The target is a hemerythrin-like domain-containing protein from Flavobacteriales.

Target sequence: MKRHEALVQLSRDHHFGLLLCWKLKEGIKKNIAVERMAAYIKLFFQHNLDPHFTEEEETVFLVLGNDHPFIADALTEHGILRGMAGQEFKTPQDVQAFRDLLEIHIRKEERQIFPEIERQATPKQLAELLALPHQELKEPIFEDEFWK

Starting minibinder: NNLTGEERERRRLRRAMAQMIRDFGGRMQRFAARGAAEIASGRLSEEEIQEIFDTYATYQQILQVLINFYNAN

Predicted complex (target, then binder):
Amino acid sequence: MKRHEALVQLSRDHHFGLLLCWKLKEGIKKNIAVERMAAYIKLFFQHNLDPHFTEEEETVFLVLGNDHPFIADALTEHGILRGMAGQEFKTPQDVQAFRDLLEIHIRKEERQIFPEIERQATPKQLAELLALPHQELKEPIFEDEFWK
Amino acid sequence: NNLTGEERERRRLRRAMAQMIRDFGGRMQRFAARGAAEIASGRLSEEEIQEIFDTYATYQQILQVLINFYNAN
Repeated sequence: MKRHEALVQLSRDHHFGLLLCWKLKEGIKKNIAVERMAAYIKLFFQHNLDPHFTEEEETVFLVLGNDHPFIADALTEHGILRGMAGQEFKTPQDVQAFRDLLEIHIRKEERQIFPEIERQATPKQLAELLALPHQELKEPIFEDEFWK
Repeated sequence: NNLTGEERERRRLRRAMAQMIRDFGGRMQRFAARGAAEIASGRLSEEEIQEIFDTYATYQQILQVLINFYNAN
């Protein structure tokens, strides 16, 4: 099923989030020092994930509303991911937990939440979403390519 | 007095994390209830059922990490 045009940019952001998840999985597998992976998590979160979460919260989540079970769960996950990004990562398990929650979150949005938003949104709501300016979120430059 | 300000901020962060742990626990409970209902429906493949169990196990690991963060602060 193709993604509705109003959601396409947010789904493109998800590609970079899943790429982060893959890079962290590789880093854990290669026994990369936790602080190197944590540095990338914090940089990526600041430049990509946090703005992406904010756009969802201010725009597409409002189609279903914050009391909708899908949205309530997603908001909890945004809060937890924000909280984790602010913590000192001390063990590979800390990195794994961040990676796993992020992947689960993104896949649930793609498989369940965005389809429900598309189904419930009125044509007026979709037109309003299409008229909004969209941030182009890029993968931040990080010279320590520990996943390679 | 900076120590007092830092102490208040640390306590604020701890309380916020405690709330996130409670919220995540509630989410795990809802996930488990929905998964059980879907399994009982008989409409899921074995692969879909395994995915539910794997996801719940992952949630348990995430919760433990959140608890560890809370206890470290």

All structures and binding changes here are computed predictions, not measurements.

Problem: Ile62, on the binder's second helix, rests against the target's Ala97, Asp100 and Leu101. What does Ile62Tyr do?

Solution: Predicted affinity decreases sharply, so the starting design remains the parent for the next mutant. No reliable binding pose emerges, perhaps because a rigid ring with a polar tip cannot fit where the compact isoleucine sits.

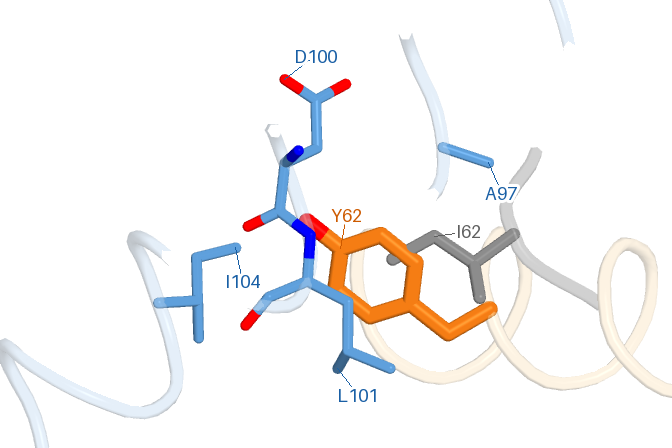
Ile62Tyr, with the old side chain in gray, the new one in orange, and target Ala97, Asp100, Leu101 and Ile104 in blue. Here and below, any dashes link polar atoms that lie close in one sampled model; a bond that most other predictions lack is treated as absent in the text.

Problem: On the binder's first helix, Phe24 leans on target Ile80. How does Phe24Met compare?

Solution: It ranks better and becomes the parent. Met24 also touches Ile80, and its flexible, nonpolar chain may follow that branched surface more closely than a flat ring can.

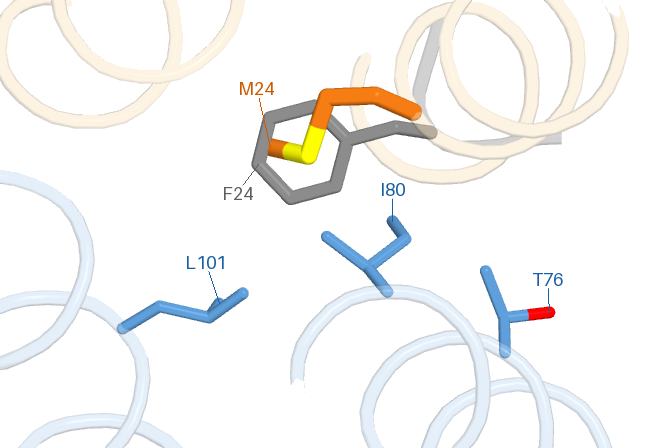
Phe24Met with target Thr76, Ile80 and Leu101.

Problem: Binder Tyr59, on the second helix, lies against target Ile104. What happens with Tyr59Met?

Solution: The predicted effect is strongly negative. Met59 finds no stable partner and the binder shifts, separating its Met17, Arg27 and Leu66 from target Gln87, Asp73 and Met84, respectively. The tyrosine likely helps set the angle of the whole binder.

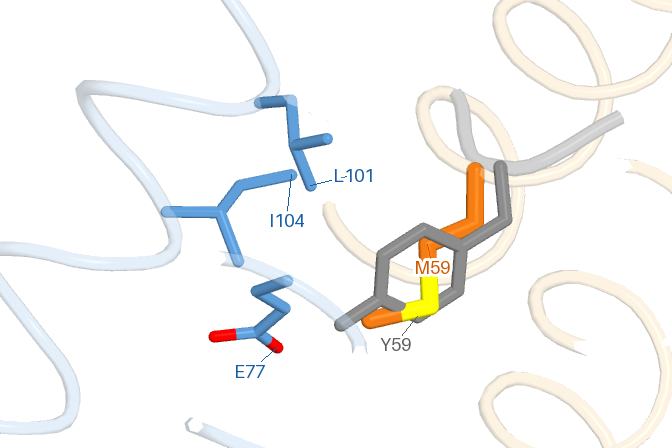
Tyr59Met near target Glu77, Leu101 and Ile104.

Problem: Asn73, in the binder's C-terminal tail, hydrogen bonds to target Gln87. Does Asn73Met make a difference?

Solution: Predicted affinity is about the same, and the parent keeps Asn73. Methionine only grazes Gln87, suggesting that the hydrogen bond it gives up is worth little.

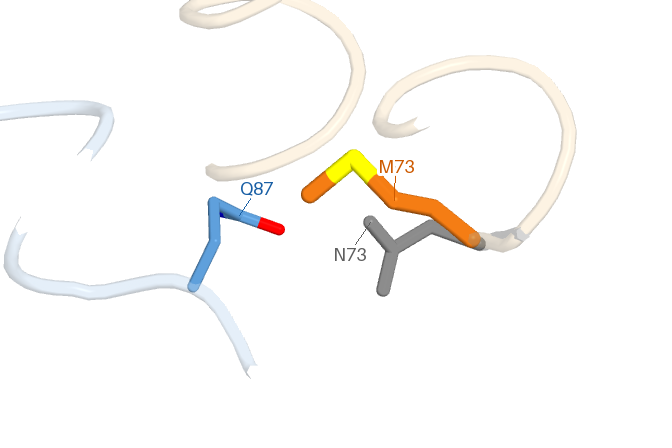
Asn73Met beside target Gln87.

Problem: In the current parent, Ile62 contacts target Ala97 and Leu101. How does Ile62Ser fare?

Solution: This mutant ranks far worse and cannot be placed on the target with confidence. Small, polar serine probably leaves those nonpolar side chains uncovered.

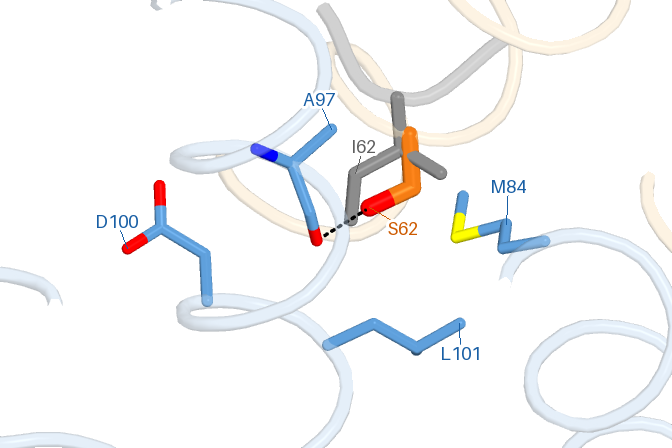
Ile62Ser with target Met84, Ala97, Asp100 and Leu101.

Problem: Binder Met24 covers target Ile80. What follows from Met24Gly?

Solution: Predicted affinity decreases steeply. Gly24 hardly reaches Ile80, while binder Tyr59 and Val65 lose contact with target Ile104 and Gln93, respectively. A new salt bridge (binder Glu51 to target Arg111) and hydrogen bond (binder Tyr59 to target Glu77) do not compensate. Glycine likely costs both packing and helix stability.

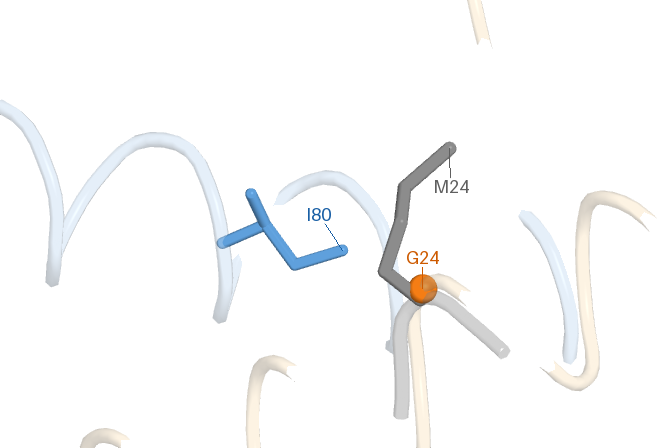
Met24Gly beside target Ile80.

Problem: Ile62Arg puts a long, positive side chain where the binder meets target Ala97 and Leu101. Which way does the ranking move?

Solution: The mutant ranks much worse, with no dependable pose. Although the target's acidic Asp100 is nearby, crowding a charge against nonpolar residues probably costs more than a salt bridge could repay.

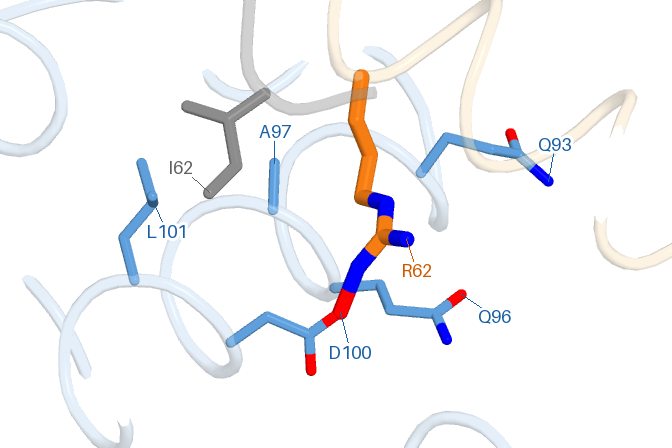
Ile62Arg among target Gln93, Gln96, Ala97, Asp100 and Leu101.

Problem: Val65, on the binder's second helix, nestles against target Gln93, Asp94 and Ala97. What is the effect of Val65Lys?

Solution: The predicted effect is large and negative, and the binding mode becomes uncertain. Lysine could in principle pair with Asp94, but this spot seems to suit a short, uncharged side chain.

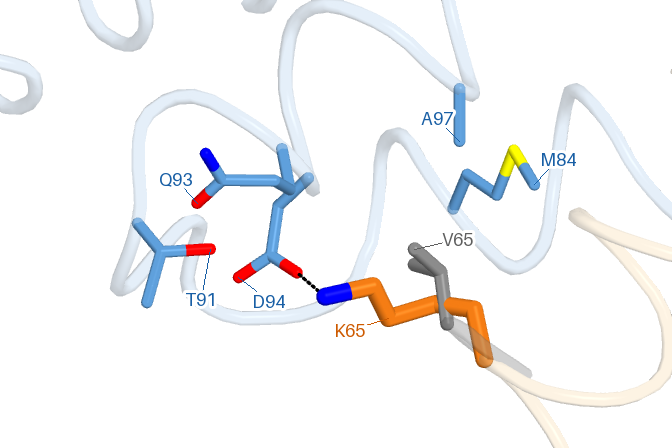
Val65Lys with target Gln93, Asp94 and Ala97.

Problem: What about the opposite charge, Val65Asp, facing the same three target residues?

Solution: It also ranks far worse and yields no trustworthy complex. Aspartate may repel target Asp94, but since both charges fare poorly, lost nonpolar packing is the simpler explanation.

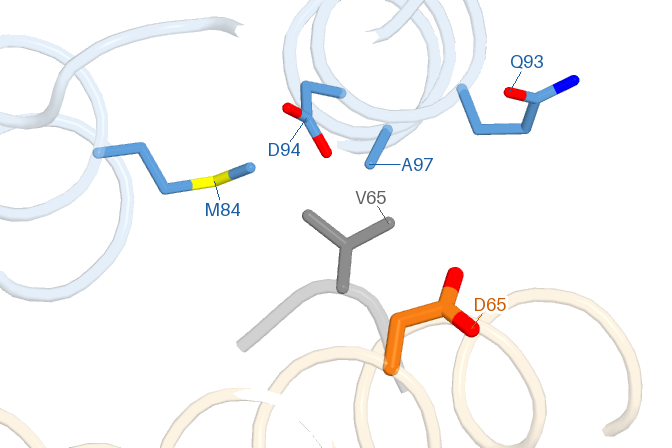
Val65Asp laid onto the parent's pose, near target Gln93, Asp94 and Ala97.

Problem: Near the end of the binder's second helix, Phe69 touches target Met84, Gln87 and Asp94. How does Phe69Glu rank?

Solution: Predicted affinity increases, and this mutant, which retains Met24, becomes the parent. Glu69 sits against the like-charged Asp94, so its own contacts do not explain the gain. Elsewhere, binder Leu13 gains packing and a backbone hydrogen bond with target Gln87, and binder Met20 reaches target Met84. Meanwhile, binder Leu66 leaves target Ile80, and binder Asn73 loses its bond to Gln87. Removing the ring may let the first helix settle more favorably.

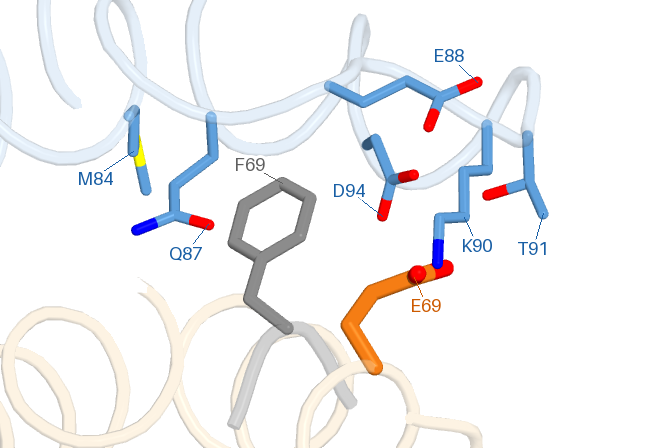
Phe69Glu with target Met84, Gln87, Lys90 and Asp94.

Problem: Leu13, on the binder's first helix, now engages the target loop at Gln87. What does Leu13His change?

Solution: The predicted effect is neutral, so Leu13 stays. Histidine also lies against Gln87 and hydrogen bonds to it, apparently an even trade.

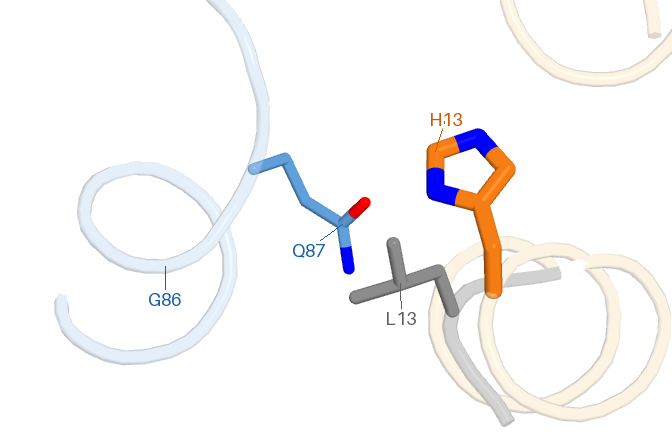
Leu13His beside target Gly86 and Gln87.

Problem: This parent's Ile62 meets target Ala97, Asp100 and Leu101. How does another hydrophobic residue do there, in Ile62Phe?

Solution: There is a large decrease in predicted affinity, and no convincing pose. Hydrophobicity alone seems insufficient: as with tyrosine, the ring is probably too bulky.

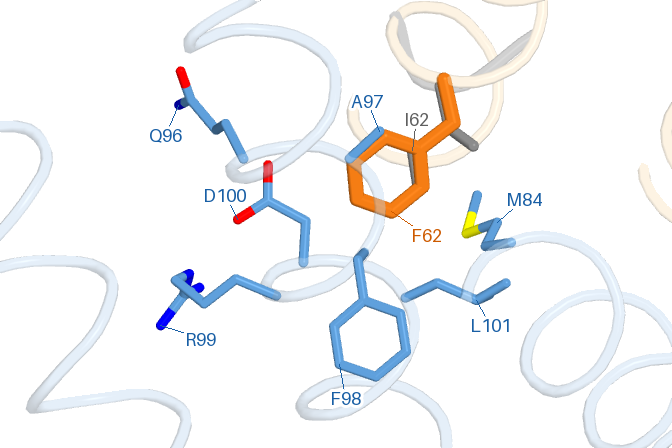
Ile62Phe laid onto the parent's pose, near target Ala97, Asp100 and Leu101.

Problem: Binder Leu66, on the second helix, only brushes target Met84. What comes of Leu66Ala?

Solution: The mutant ranks far worse, and its placement is unresolved. So light a contact does not account for this. Leucine may instead brace the neighboring binder side chains that form the interface.

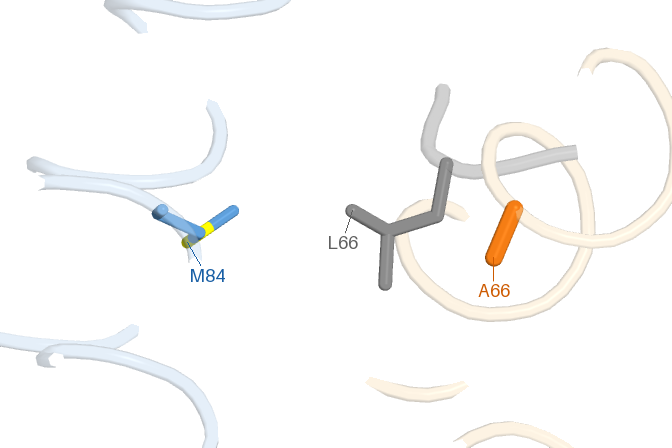
Leu66Ala beside target Met84.

Problem: Asp23, on the binder's first helix, sits against the target's nonpolar Ile80. How does Asp23Tyr perform?

Solution: Predicted affinity decreases greatly, with no well-defined complex. The ring may be too large for this spot, or the aspartate's charge may help organize nearby binder arginines.

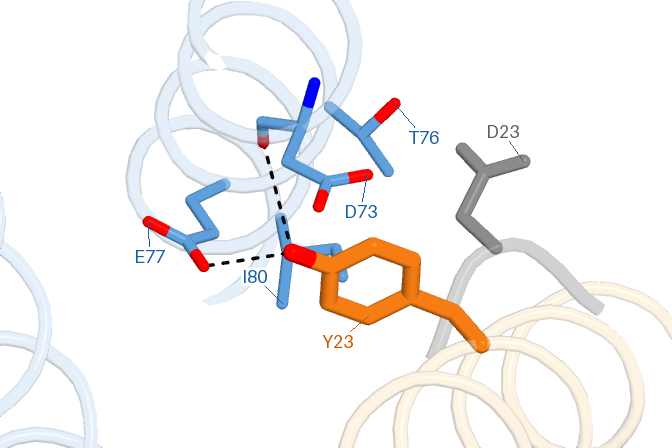
Asp23Tyr with target Asp73, Thr76, Glu77 and Ile80.

Problem: Binder Met20, on the first helix, spans target Gly83, Met84 and Gln87. What does the similarly sized substitution Met20Gln do?

Solution: The predicted effect is negative. Gln20 keeps the Gly83 contact and hydrogen bonds to Gln87, but it leaves Met84, and binder Leu13 loses its backbone bond to Gln87. The likely net result is one hydrogen bond swapped for another, with less nonpolar packing.

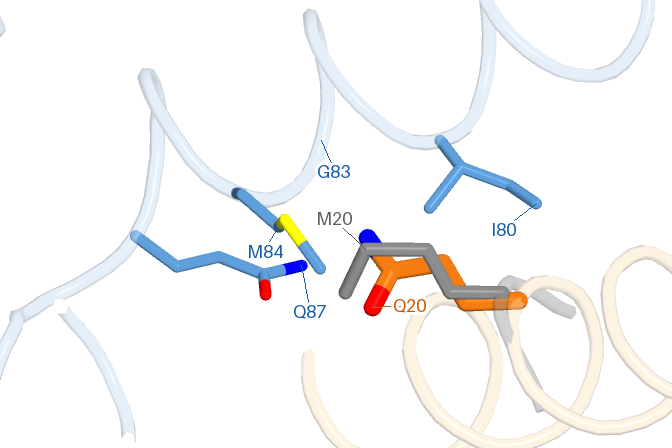
Met20Gln among target Ile80, Gly83, Met84 and Gln87.

Problem: Ile62Asn places an amide of roughly isoleucine's length where the binder touches target Ala97, Asp100 and Leu101. Where does it rank?

Solution: It ranks far worse than the parent and has no reliable pose. Similar length apparently cannot stand in for a nonpolar surface.

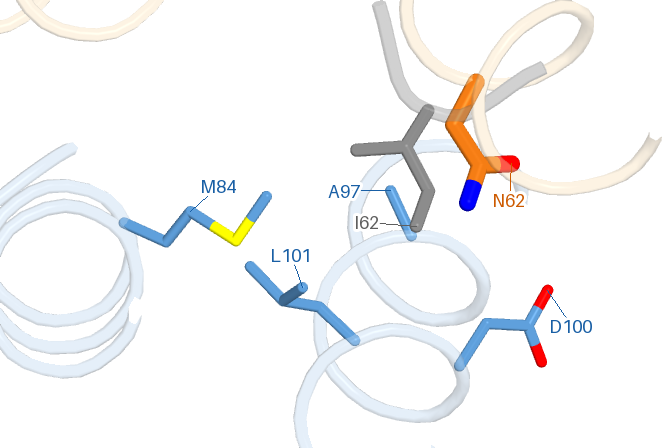
Ile62Asn laid onto the parent's pose, near target Met84, Ala97, Asp100 and Leu101.

Problem: Binder Asp23 contacts target Ile80. What happens when Asp23His replaces its carboxylate with an imidazole?

Solution: The predicted effect is strongly negative, leaving the binder's position in doubt. Like tyrosine, histidine adds a ring and removes a negative charge, and either could be responsible.

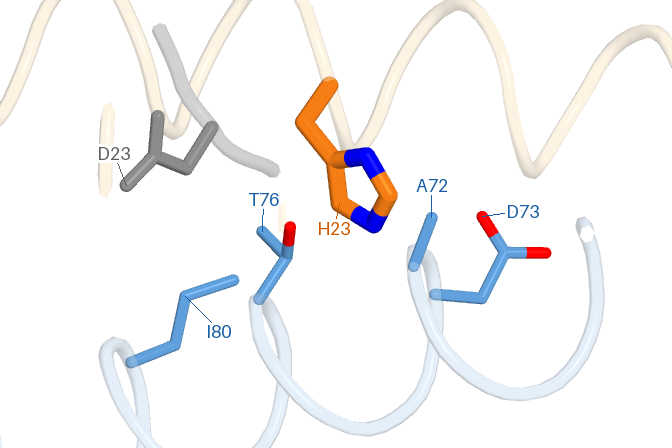
Asp23His with target Ala72, Asp73, Thr76 and Ile80.

Problem: In the parent carrying Glu69, Asn73 hydrogen bonds to target Lys90. What does Asn73Met do in this setting?

Solution: The ranking is essentially unchanged, and the parent stays. Met73 skims target Gln87, while binder Met20 picks up target Ile80. The tail again seems to contribute little.

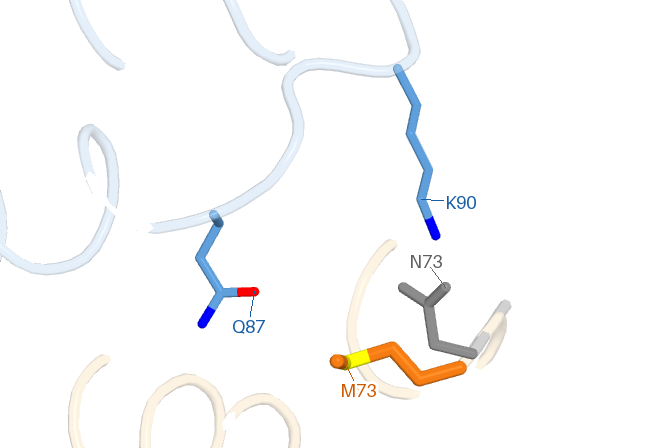
Asn73Met near target Gln87 and Lys90.

The best design combines Phe24Met and Phe69Glu, and its confidently modelled interface ranks far better than that of the starting binder.

Final sequence: NNLTGEERERRRLRRAMAQMIRDMGGRMQRFAARGAAEIASGRLSEEEIQEIFDTYATYQQILQVLINEYNAN

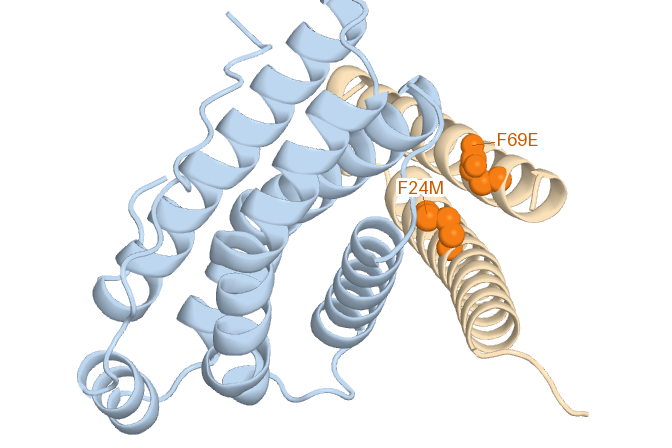
The final complex, with the target in pale blue, the binder in pale orange, and binder Met24 and Glu69 as orange spheres.

Against this target, the predictions favor a closely fitted nonpolar core. On the binder's second helix, that means Ile62 against target Ala97 and Leu101, compact Val65 beside it, Tyr59 over target Ile104, and leucine retained at 66. On the first helix, they favor methionine at 20, against target Gly83 and Met84, and at 24, against target Ile80.

Polar contacts border this core. Binder Arg27, Arg30 and Arg34 form modelled salt bridges with target Asp73, and binder Glu51 with target Arg111, though no substitution tests them directly. Glutamate is preferred to phenylalanine at binder position 69, while 13 tolerates histidine and 73 methionine. The binder changes to avoid, according to the predictions, are aromatic, polar or charged residues at 62, either charge at 65, rings at 23, methionine at 59, glutamine at 20, and cutting back the side chains at 24 or 66.